The target is a DUF3846 domain-containing protein from Bacillota.

Target sequence: MGKMILIKTDNEVKELEYPDEGLKSWKKLKEHIGNRCELIEHVQPKRLYTEIGAGIEIKNVPGSKVSMLVDEEFYFHCDKTKLNKIASWLYETDRHGYPILGNALIIGEKYGNAGIEFCGMSEEQFDLVFPKLKELGKRFKDAGD

Starting minibinder sequence: MSEALRILLKLFDEAVKKAGSDEKRFRAVLELFKILARKYLSSEDDRDIFARVRRQARIEFGRKFGVDFFFFR

Computed backbone of the complex, before any changes:
């Protein structure tokens, strides 16, 4: 279970391997999010759970809980041409007006020695979530957004 | 681990404990220590370690008190 999902600003949705390299994993996550990303923010957008059906609690399987990572400071690093429509819909931007800019990662959670750690999604969660996000990306592309 | 990182980790832990369940004060602690880490931690590894500890504190506060910090500021 070493997979994560990259959600790009052009509505491309890609499967990636979660990096298993300790502190070096962090660097690779930042690179996928954006070349200016220094701080990663952990978010739990409502539609990820209510509409996509991603897992909301850590169970016996690493990555059974799913979350989203973004650039904590995307407002300073991105302009509105970098609007992430999929991530923003997951976050309900249509209701509160606050967009997500730049790339986003869908990842798993697990308990580690120092508390909550990030990991790849469980196979069950990846198989559930990835096709739905990919279809959503296709719909946004087809609508010309 | 640098001496600056050890000092910041200790001060951060103390500030988080002092904030307790006070969301406004906790948010201020998160912002202050983001600035301090950038100012006083010269190594990328040290900044990444502190960022992880800061993020974990935010996650724990949110779980304990039912607060979503990122998008409802």
């Amino acid at each position: 279970m070493g997979k994560m999902i990259l959600i790009k600003t052009d509505n491309e949705v890609k499967e990636l391997e979660y990096p298993d390299e300790g502190l070096k994993s962090w660097k690779k996550l930042k690179e996928h999010i954006g070349n200016r990303c220094e701080l990663i923010e952990h978010v739990q957008p409502k539609r990820l759970y209510t509409e996509i059906g991603a897992g909301i609690e850590i169970k016996n399987v690493p990555g059974s809980k799913v979350s989203m990572l973004v650039d904590e400071e995307f407002y300073f690093h991105c302009d509105k041409t970098k609007l992430n429509k999929i991530a923003s819909w997951l976050y309900e931007t249509d209701r509160h007006g606050y967009p997500i800019l730049g790339n986003a990662l869908i990842i798993g959670e697990k308990y580690g020695n120092a508390g909550i750690e990030f990991c790849g999604m469980s196979e069950e969660q990846f198989d559930l979530v990835f096709p739905k996000l990919k279809e959503l990306g296709k719909r946004f592309k087809d609508a010309g957004d | 681990m640098s001496e600056a990182l050890r000092i910041l980790l200790k001060l951060f832990d103390e500030a988080v404990k002092k904030a307790g369940s006070d969301e406004k004060r906790f948010r201020a602690v998160l912002e202050l220590f983001k600035i301090l880490a950038r100012k006083y931690l010269s190594s990328e590894d040290d900044r990444d370690i502190f960022a992880r500890v800061r993020r974990q504190a935010r996650i724990e506060f949110g779980r304990k008190f039912g607060v979503d910090f990122f998008f409802f500021r």

All structures and outcomes described here are computed predictions, and binding has not been measured.

The first candidate, Arg55Leu, ranks far better than the starting design and becomes the current lead. In binder helix 3, Arg55 lies against target Trp26 and Phe118. Leucine keeps both partners and adds target Ile40, so a compact nonpolar side chain probably suits this hydrophobic patch better than a long, charged one. Along the same helix, binder Asp45 and Asp48 now reach target Leu23, and binder Ala51 meets target Trp26.

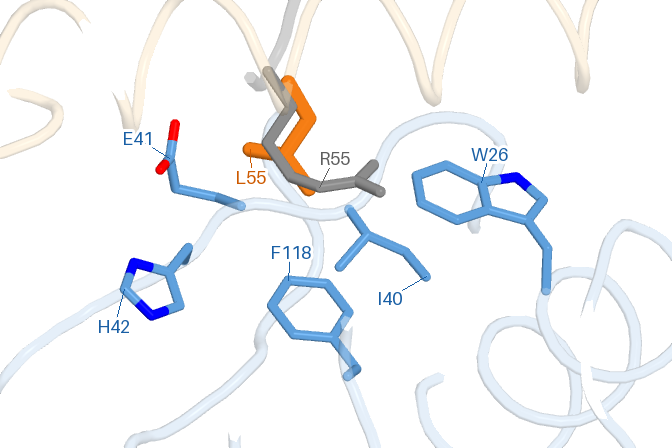
Arg55Leu is shown with the old side chain in gray, the new one in orange, and target Trp26, Ile40, Glu41, His42 and Phe118 in blue. Throughout, dashed lines are the polar contacts of just the one model drawn; the discussion ignores those that don't recur across predictions.

Ile59Phe+Phe71Tyr ranks worse than the current lead. In helix 3, Phe59 retains the isoleucine's contacts with target His42 and Ile116 but loses Phe118. In the binder's C-terminal loop, Phe71 rests against target Glu41, Val43, Val70, Phe74 and Ile100, whereas Tyr71 finds no stable partner. A poorer fit of the bulky ring at position 59 may be responsible, although the pair does not separate the two mutations.

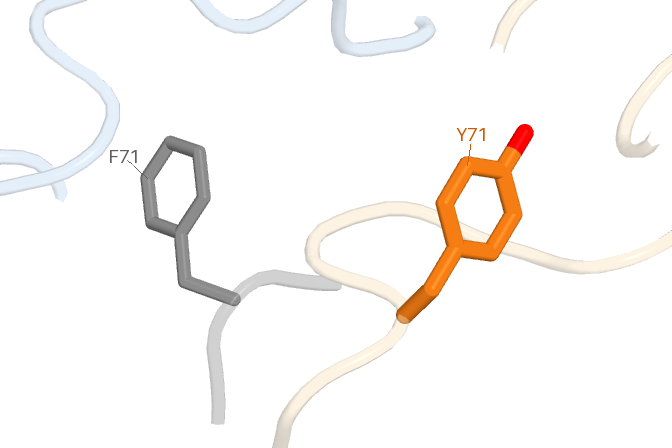
Phe71Tyr, with the old binder superposed on the new pose and no target residue near enough to draw.

With Gln56Met+Phe72Trp, the ranking is essentially unchanged, and neither mutation is kept. Gln56, in helix 3, touches target Ile116 and hydrogen bonds to its backbone. Methionine lacks the amide for that bond and instead packs against target Phe118, which may compensate. In the loop, Trp72 does not maintain the contacts that Phe72 makes with target Tyr75 and Tyr98.

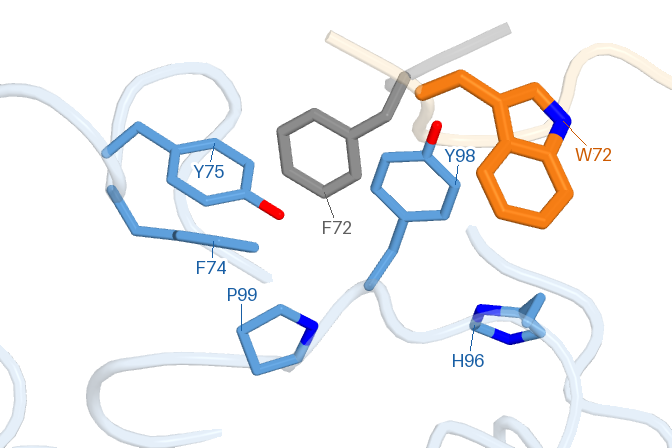
Phe72Trp, with target Phe74, Tyr75, His96, Tyr98 and Pro99.

The candidate Arg54Tyr+Phe72Met ranks worse. Arg54, in helix 3, forms a salt bridge with target Glu72, while the uncharged tyrosine only grazes that residue and target Leu39. Met72 gives up the loop's contacts with target Tyr75 and Tyr98. Binder Arg58 picks up a bridge to target Glu72, but binder Lys34 loses its bridge to target Glu73. Disturbed charge pairing at this acidic patch is a plausible cause, though it is not tested in isolation.

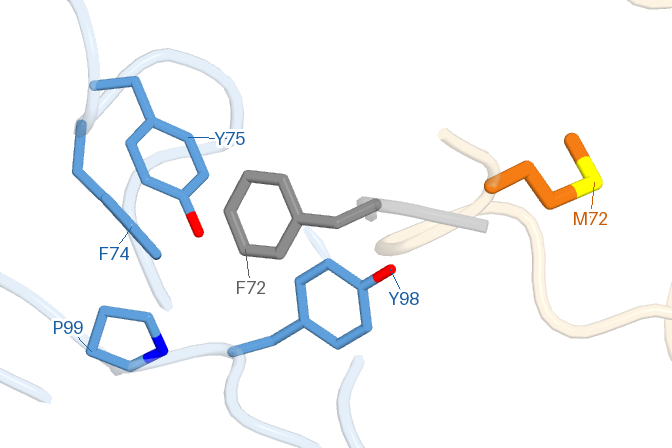
Phe72Met, with target Phe74, Tyr75, Tyr98 and Pro99.

Asp45Met+Arg52Leu ranks far worse. In helix 3 of the current lead, Asp45 touches target Leu23 and pairs with target Lys27, and Arg52 lies against target Trp26. The mutant is modelled in a different pose, with Met45 on target Trp89, Leu136 and Arg139, and Leu52 on target Lys85, Trp89, Asp94 and Phe140. Replacing both charges with hydrophobic groups may favor this other surface, but the shift cannot be assigned to either mutation.

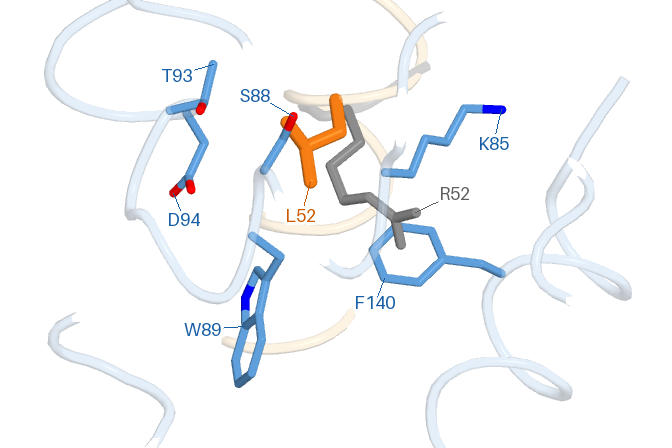
Arg52Leu, with the old binder superposed on the new pose, among target Lys85, Ser88, Trp89, Thr93, Asp94 and Phe140.

Phe72Gly ranks about level with the current lead, which stays in place. Removing the side chain ends its packing against target Tyr75 and Tyr98, and neighboring binder Phe71 exchanges target Phe74 for His96. The ring at position 72 therefore seems to contribute little, despite its aromatic partners.

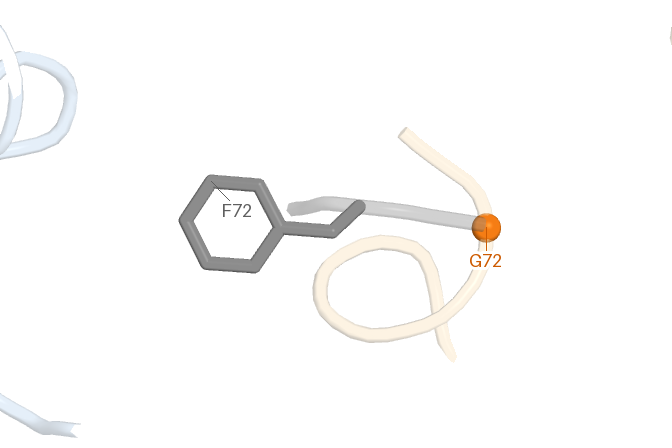
Phe72Gly, with the old binder overlaid on the new pose and no target residue within drawing range.

Asp48Arg gives a candidate that ranks worse. Asp48, in helix 3, contacts target Leu23 and Trp26, hydrogen bonds to that tryptophan, and forms salt bridges with target Lys27 and Lys30. Arginine places a positive charge beside the same lysines, and the bridges that binder Glu44 and Asp45 make to this basic patch also disappear. Repulsion in place of attraction is the likely explanation.

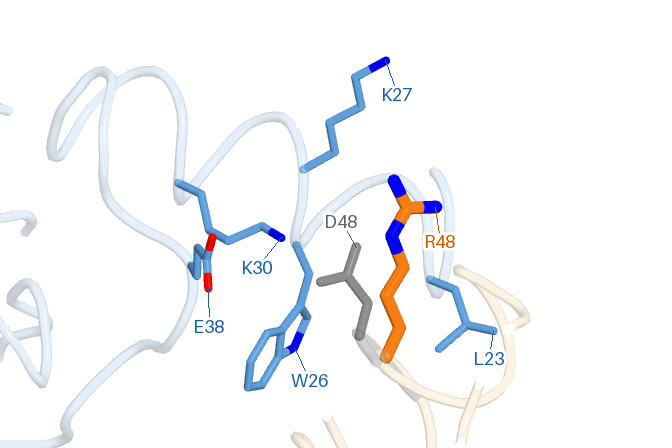
Asp48Arg, with target Leu23, Trp26, Lys27, Lys30 and Glu38.

Arg63Met+Phe71Tyr ranks about the same and is not carried forward. In helix 3, Met63 preserves the arginine's packing against target Ile116 but cannot form its salt bridge with target Glu109. Tyr71 stays on target Phe74 and trades the other partners of Phe71 for target Tyr75, Tyr91 and Tyr98. Either the bridge is dispensable or the new aromatic contacts offset its loss.

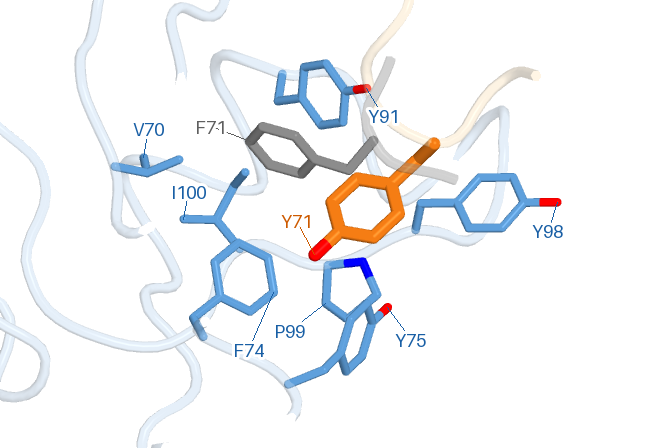
Phe71Tyr, with target residues including Phe74, Tyr75, Tyr91 and Tyr98.

For Phe72Ile, the ranking holds steady and the current lead is retained. The branched side chain makes no lasting contact in place of the ring's packing against target Tyr75 and Tyr98, and binder Asp48 loses touch with target Leu23. As with glycine, the result suggests that position 72 is permissive.

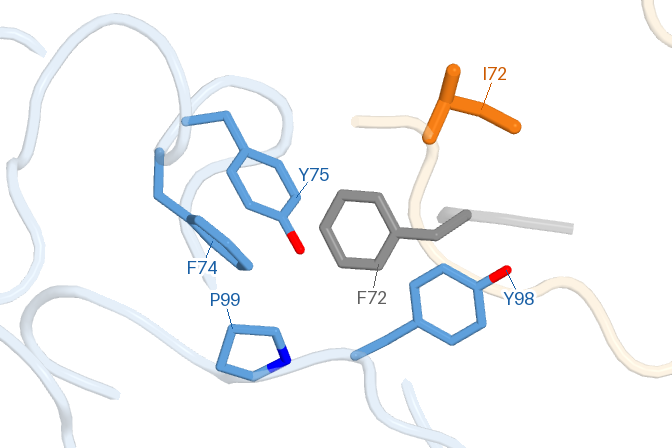
Phe72Ile, with target Phe74, Tyr75, Tyr98 and Pro99.

Asp48Tyr+Glu60Phe ranks worse. Tyr48 lies against target Trp26, Lys27 and Lys30 and hydrogen bonds to Lys30, but it lacks the charge for the aspartate's salt bridges. Further along helix 3, Glu60 only brushes target Gly115 and Ile116, and Phe60 has no consistent partner. Bridges from binder Glu44 to target Lys30 and from binder Asp45 to target Lys27 are lost, as is the contact of binder Leu55 with target Ile40. Taken with Asp48Arg, this points to a need for negative charge at position 48, although Glu60Phe may contribute.

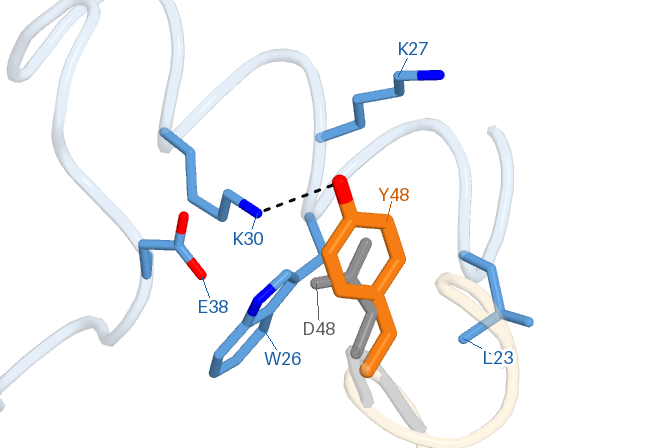
Asp48Tyr, with target Leu23, Trp26, Lys27, Lys30 and Glu38.

The candidate Ile49Phe+Phe71Val ranks on a par with the current lead and is not adopted. Position 49, in helix 3, touches target Leu23 with either side chain. The small Val71 gives up the broad, mostly hydrophobic packing of Phe71 and only skims target Tyr91. The contacts do not explain why this loss is tolerated.

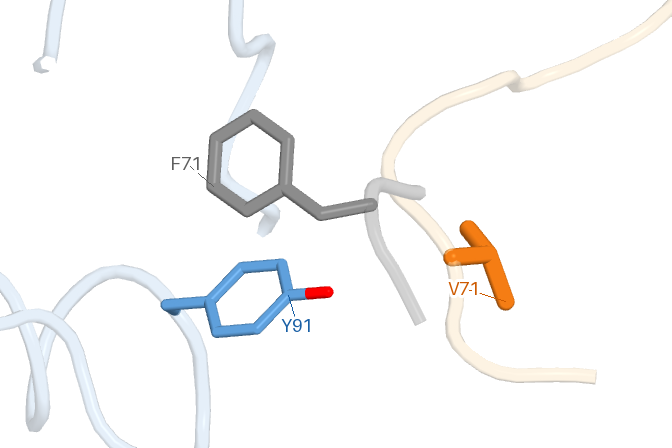
Phe71Val, with the old binder superposed on the new pose, beside target Tyr91.

Phe70Leu+Phe71Lys ranks better, and both mutations join Arg55Leu in the current lead. Phe70 contacts only target Tyr91, whereas Leu70 also reaches target Glu41, Val43 and Phe74, previously covered by binder Phe71. Lys71 lies along target Tyr91, His96 and Tyr98. In addition, binder Asp68 now packs against and hydrogen bonds to target Tyr91, and binder Arg58 pairs with target Glu72. The loop may fit better with leucine on the largely nonpolar patch and a long cationic side chain among aromatic rings, but neither mutation can be credited alone.

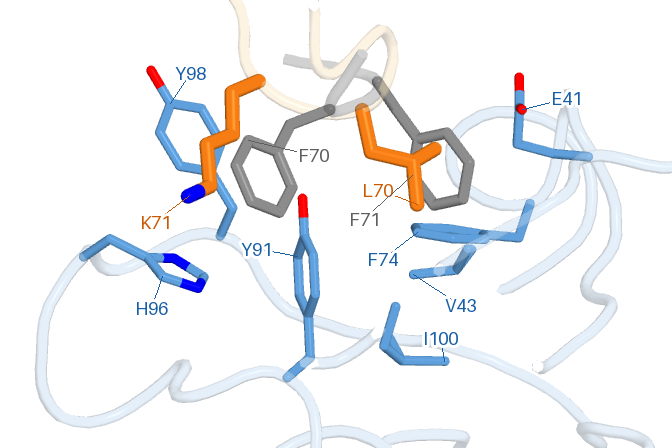
Phe70Leu+Phe71Lys, with target Glu41, Val43, Phe74, Tyr91, His96, Tyr98 and Ile100.

Against this lead, Leu55Trp+Gln56Val ranks far worse. Trp55 keeps the leucine's partners, reaches target Leu69 and hydrogen bonds to the backbone of target Ile40. Val56 loses the glutamine's hydrogen bond to the target Ile116 backbone and makes only glancing contact with target Ala114, while binder Glu44 loses its bridge to target Lys30. The indole may be too bulky despite its added contacts, or the β-branched valine may suit the helix poorly. The contacts alone do not account for so large a drop.

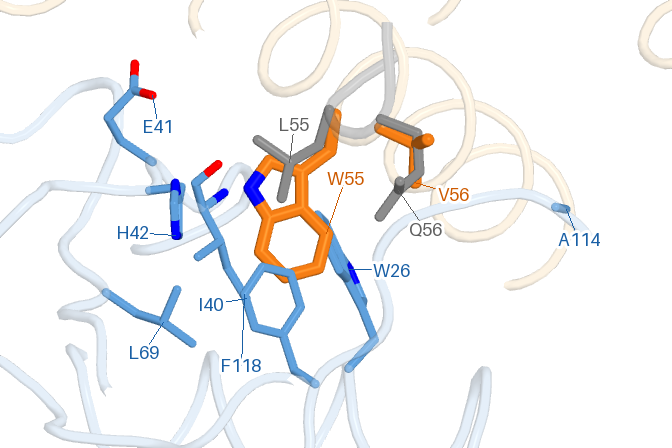
Leu55Trp+Gln56Val, with target residues including Trp26, Ile40, Leu69, Ala114 and Phe118.

Arg52Met leaves the ranking much as it is and is not kept. Like arginine, methionine packs against target Leu23 and Trp26, and it also reaches target Gly22. Binder Asp48 regains a hydrogen bond to target Trp26, and binder Ala51 again touches that ring. Position 52 appears to use the nonpolar length of its side chain more than the charge.

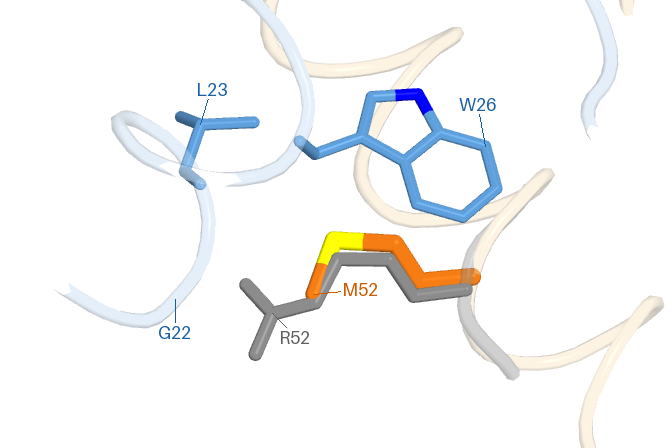
Arg52Met, with target Gly22, Leu23 and Trp26.

Combined as Arg52Met+Phe72Asn, the mutations give a candidate that ranks about the same, so the current lead stands. Here Met52 contacts target Trp26 but not Leu23. Asn72 loses the ring's packing against target Tyr75 and Tyr98, yet its backbone still hydrogen bonds to Tyr98, an interaction that needs no aromatic side chain.

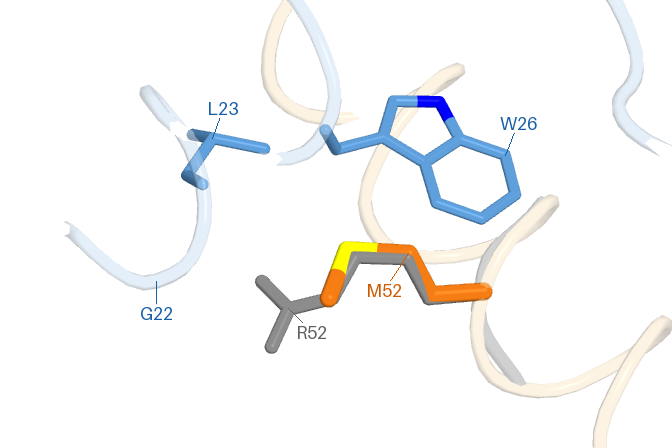
Arg52Met in the double mutant, with target Gly22, Leu23 and Trp26.

On its own, Phe72Asn ranks level with the current lead and does not replace it. Asparagine again gives up the aromatic packing while hydrogen bonding to target Tyr98, and binder Arg73 now rests against target Tyr75. The neutral result of the preceding pair thus seems to reflect two tolerated mutations rather than opposing effects.

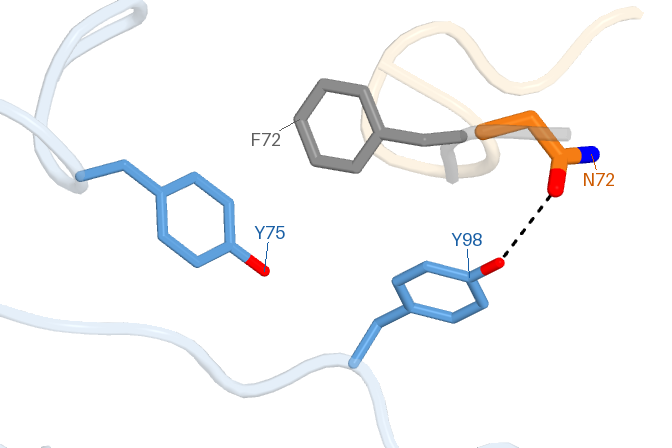
Phe72Asn, with target Tyr75 and Tyr98.

Asp68Trp ranks worse. In the binder loop, Asp68 touches and hydrogen bonds to target Tyr91, whereas tryptophan lies against target Gln44. Binder Leu70 loses target Phe74, binder Lys71 loses target His96, and the bridge between binder Arg58 and target Glu72 breaks. The small hydrogen-bond acceptor probably helps to position the loop.

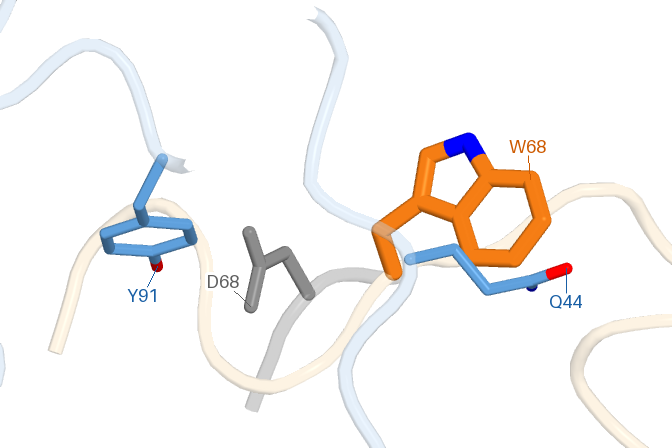
Asp68Trp, with target Gln44 and Tyr91.

The best design overall carries Arg55Leu+Phe70Leu+Phe71Lys. It ranks far better than the starting design, and its interface is predicted with confidence.

Final minibinder sequence: MSEALRILLKLFDEAVKKAGSDEKRFRAVLELFKILARKYLSSEDDRDIFARVRLQARIEFGRKFGVDFLKFR

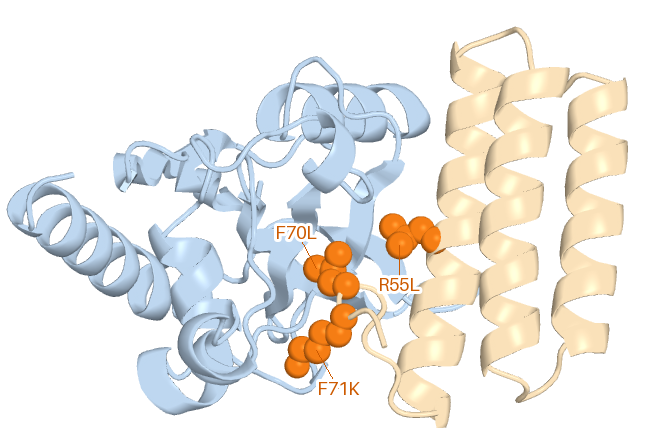
The final complex, with the target in pale blue, the binder in pale orange and the side chains that differ from the start as orange spheres.

For this target, the predictions favor a helix with a nonpolar center and complementary charges around it. The clearest preference is for leucine at binder position 55, against target Trp26, Ile40 and Phe118. Beside it, the best design retains Ile59 on target His42 and Phe118, and Gln56 bonded to the backbone of target Ile116, although neither is varied alone. Binder position 48 favors an acidic residue, which with binder Glu44 faces the basic patch of target Lys27 and Lys30. Conversely, binder Lys34, Arg38, Arg54 and Arg58 supply positive charge to the acidic surface formed by target Glu38, Glu41, Glu72 and Glu73.

In the binder loop, the favored combination is Asp68 hydrogen bonded to target Tyr91, Leu70 on target Val43 and Phe74, and Lys71 along target Tyr91, His96 and Tyr98. Binder position 72 accepts small, branched or polar residues, and position 52 accepts methionine as readily as arginine.

The predictions argue against reversing the charge at binder position 48 or placing tryptophan at 68. With less certainty, because the mutations come in pairs, they also disfavor large aromatic residues at 48, 54, 55 and 59, valine at 56, and joint hydrophobic replacement of Asp45 and Arg52.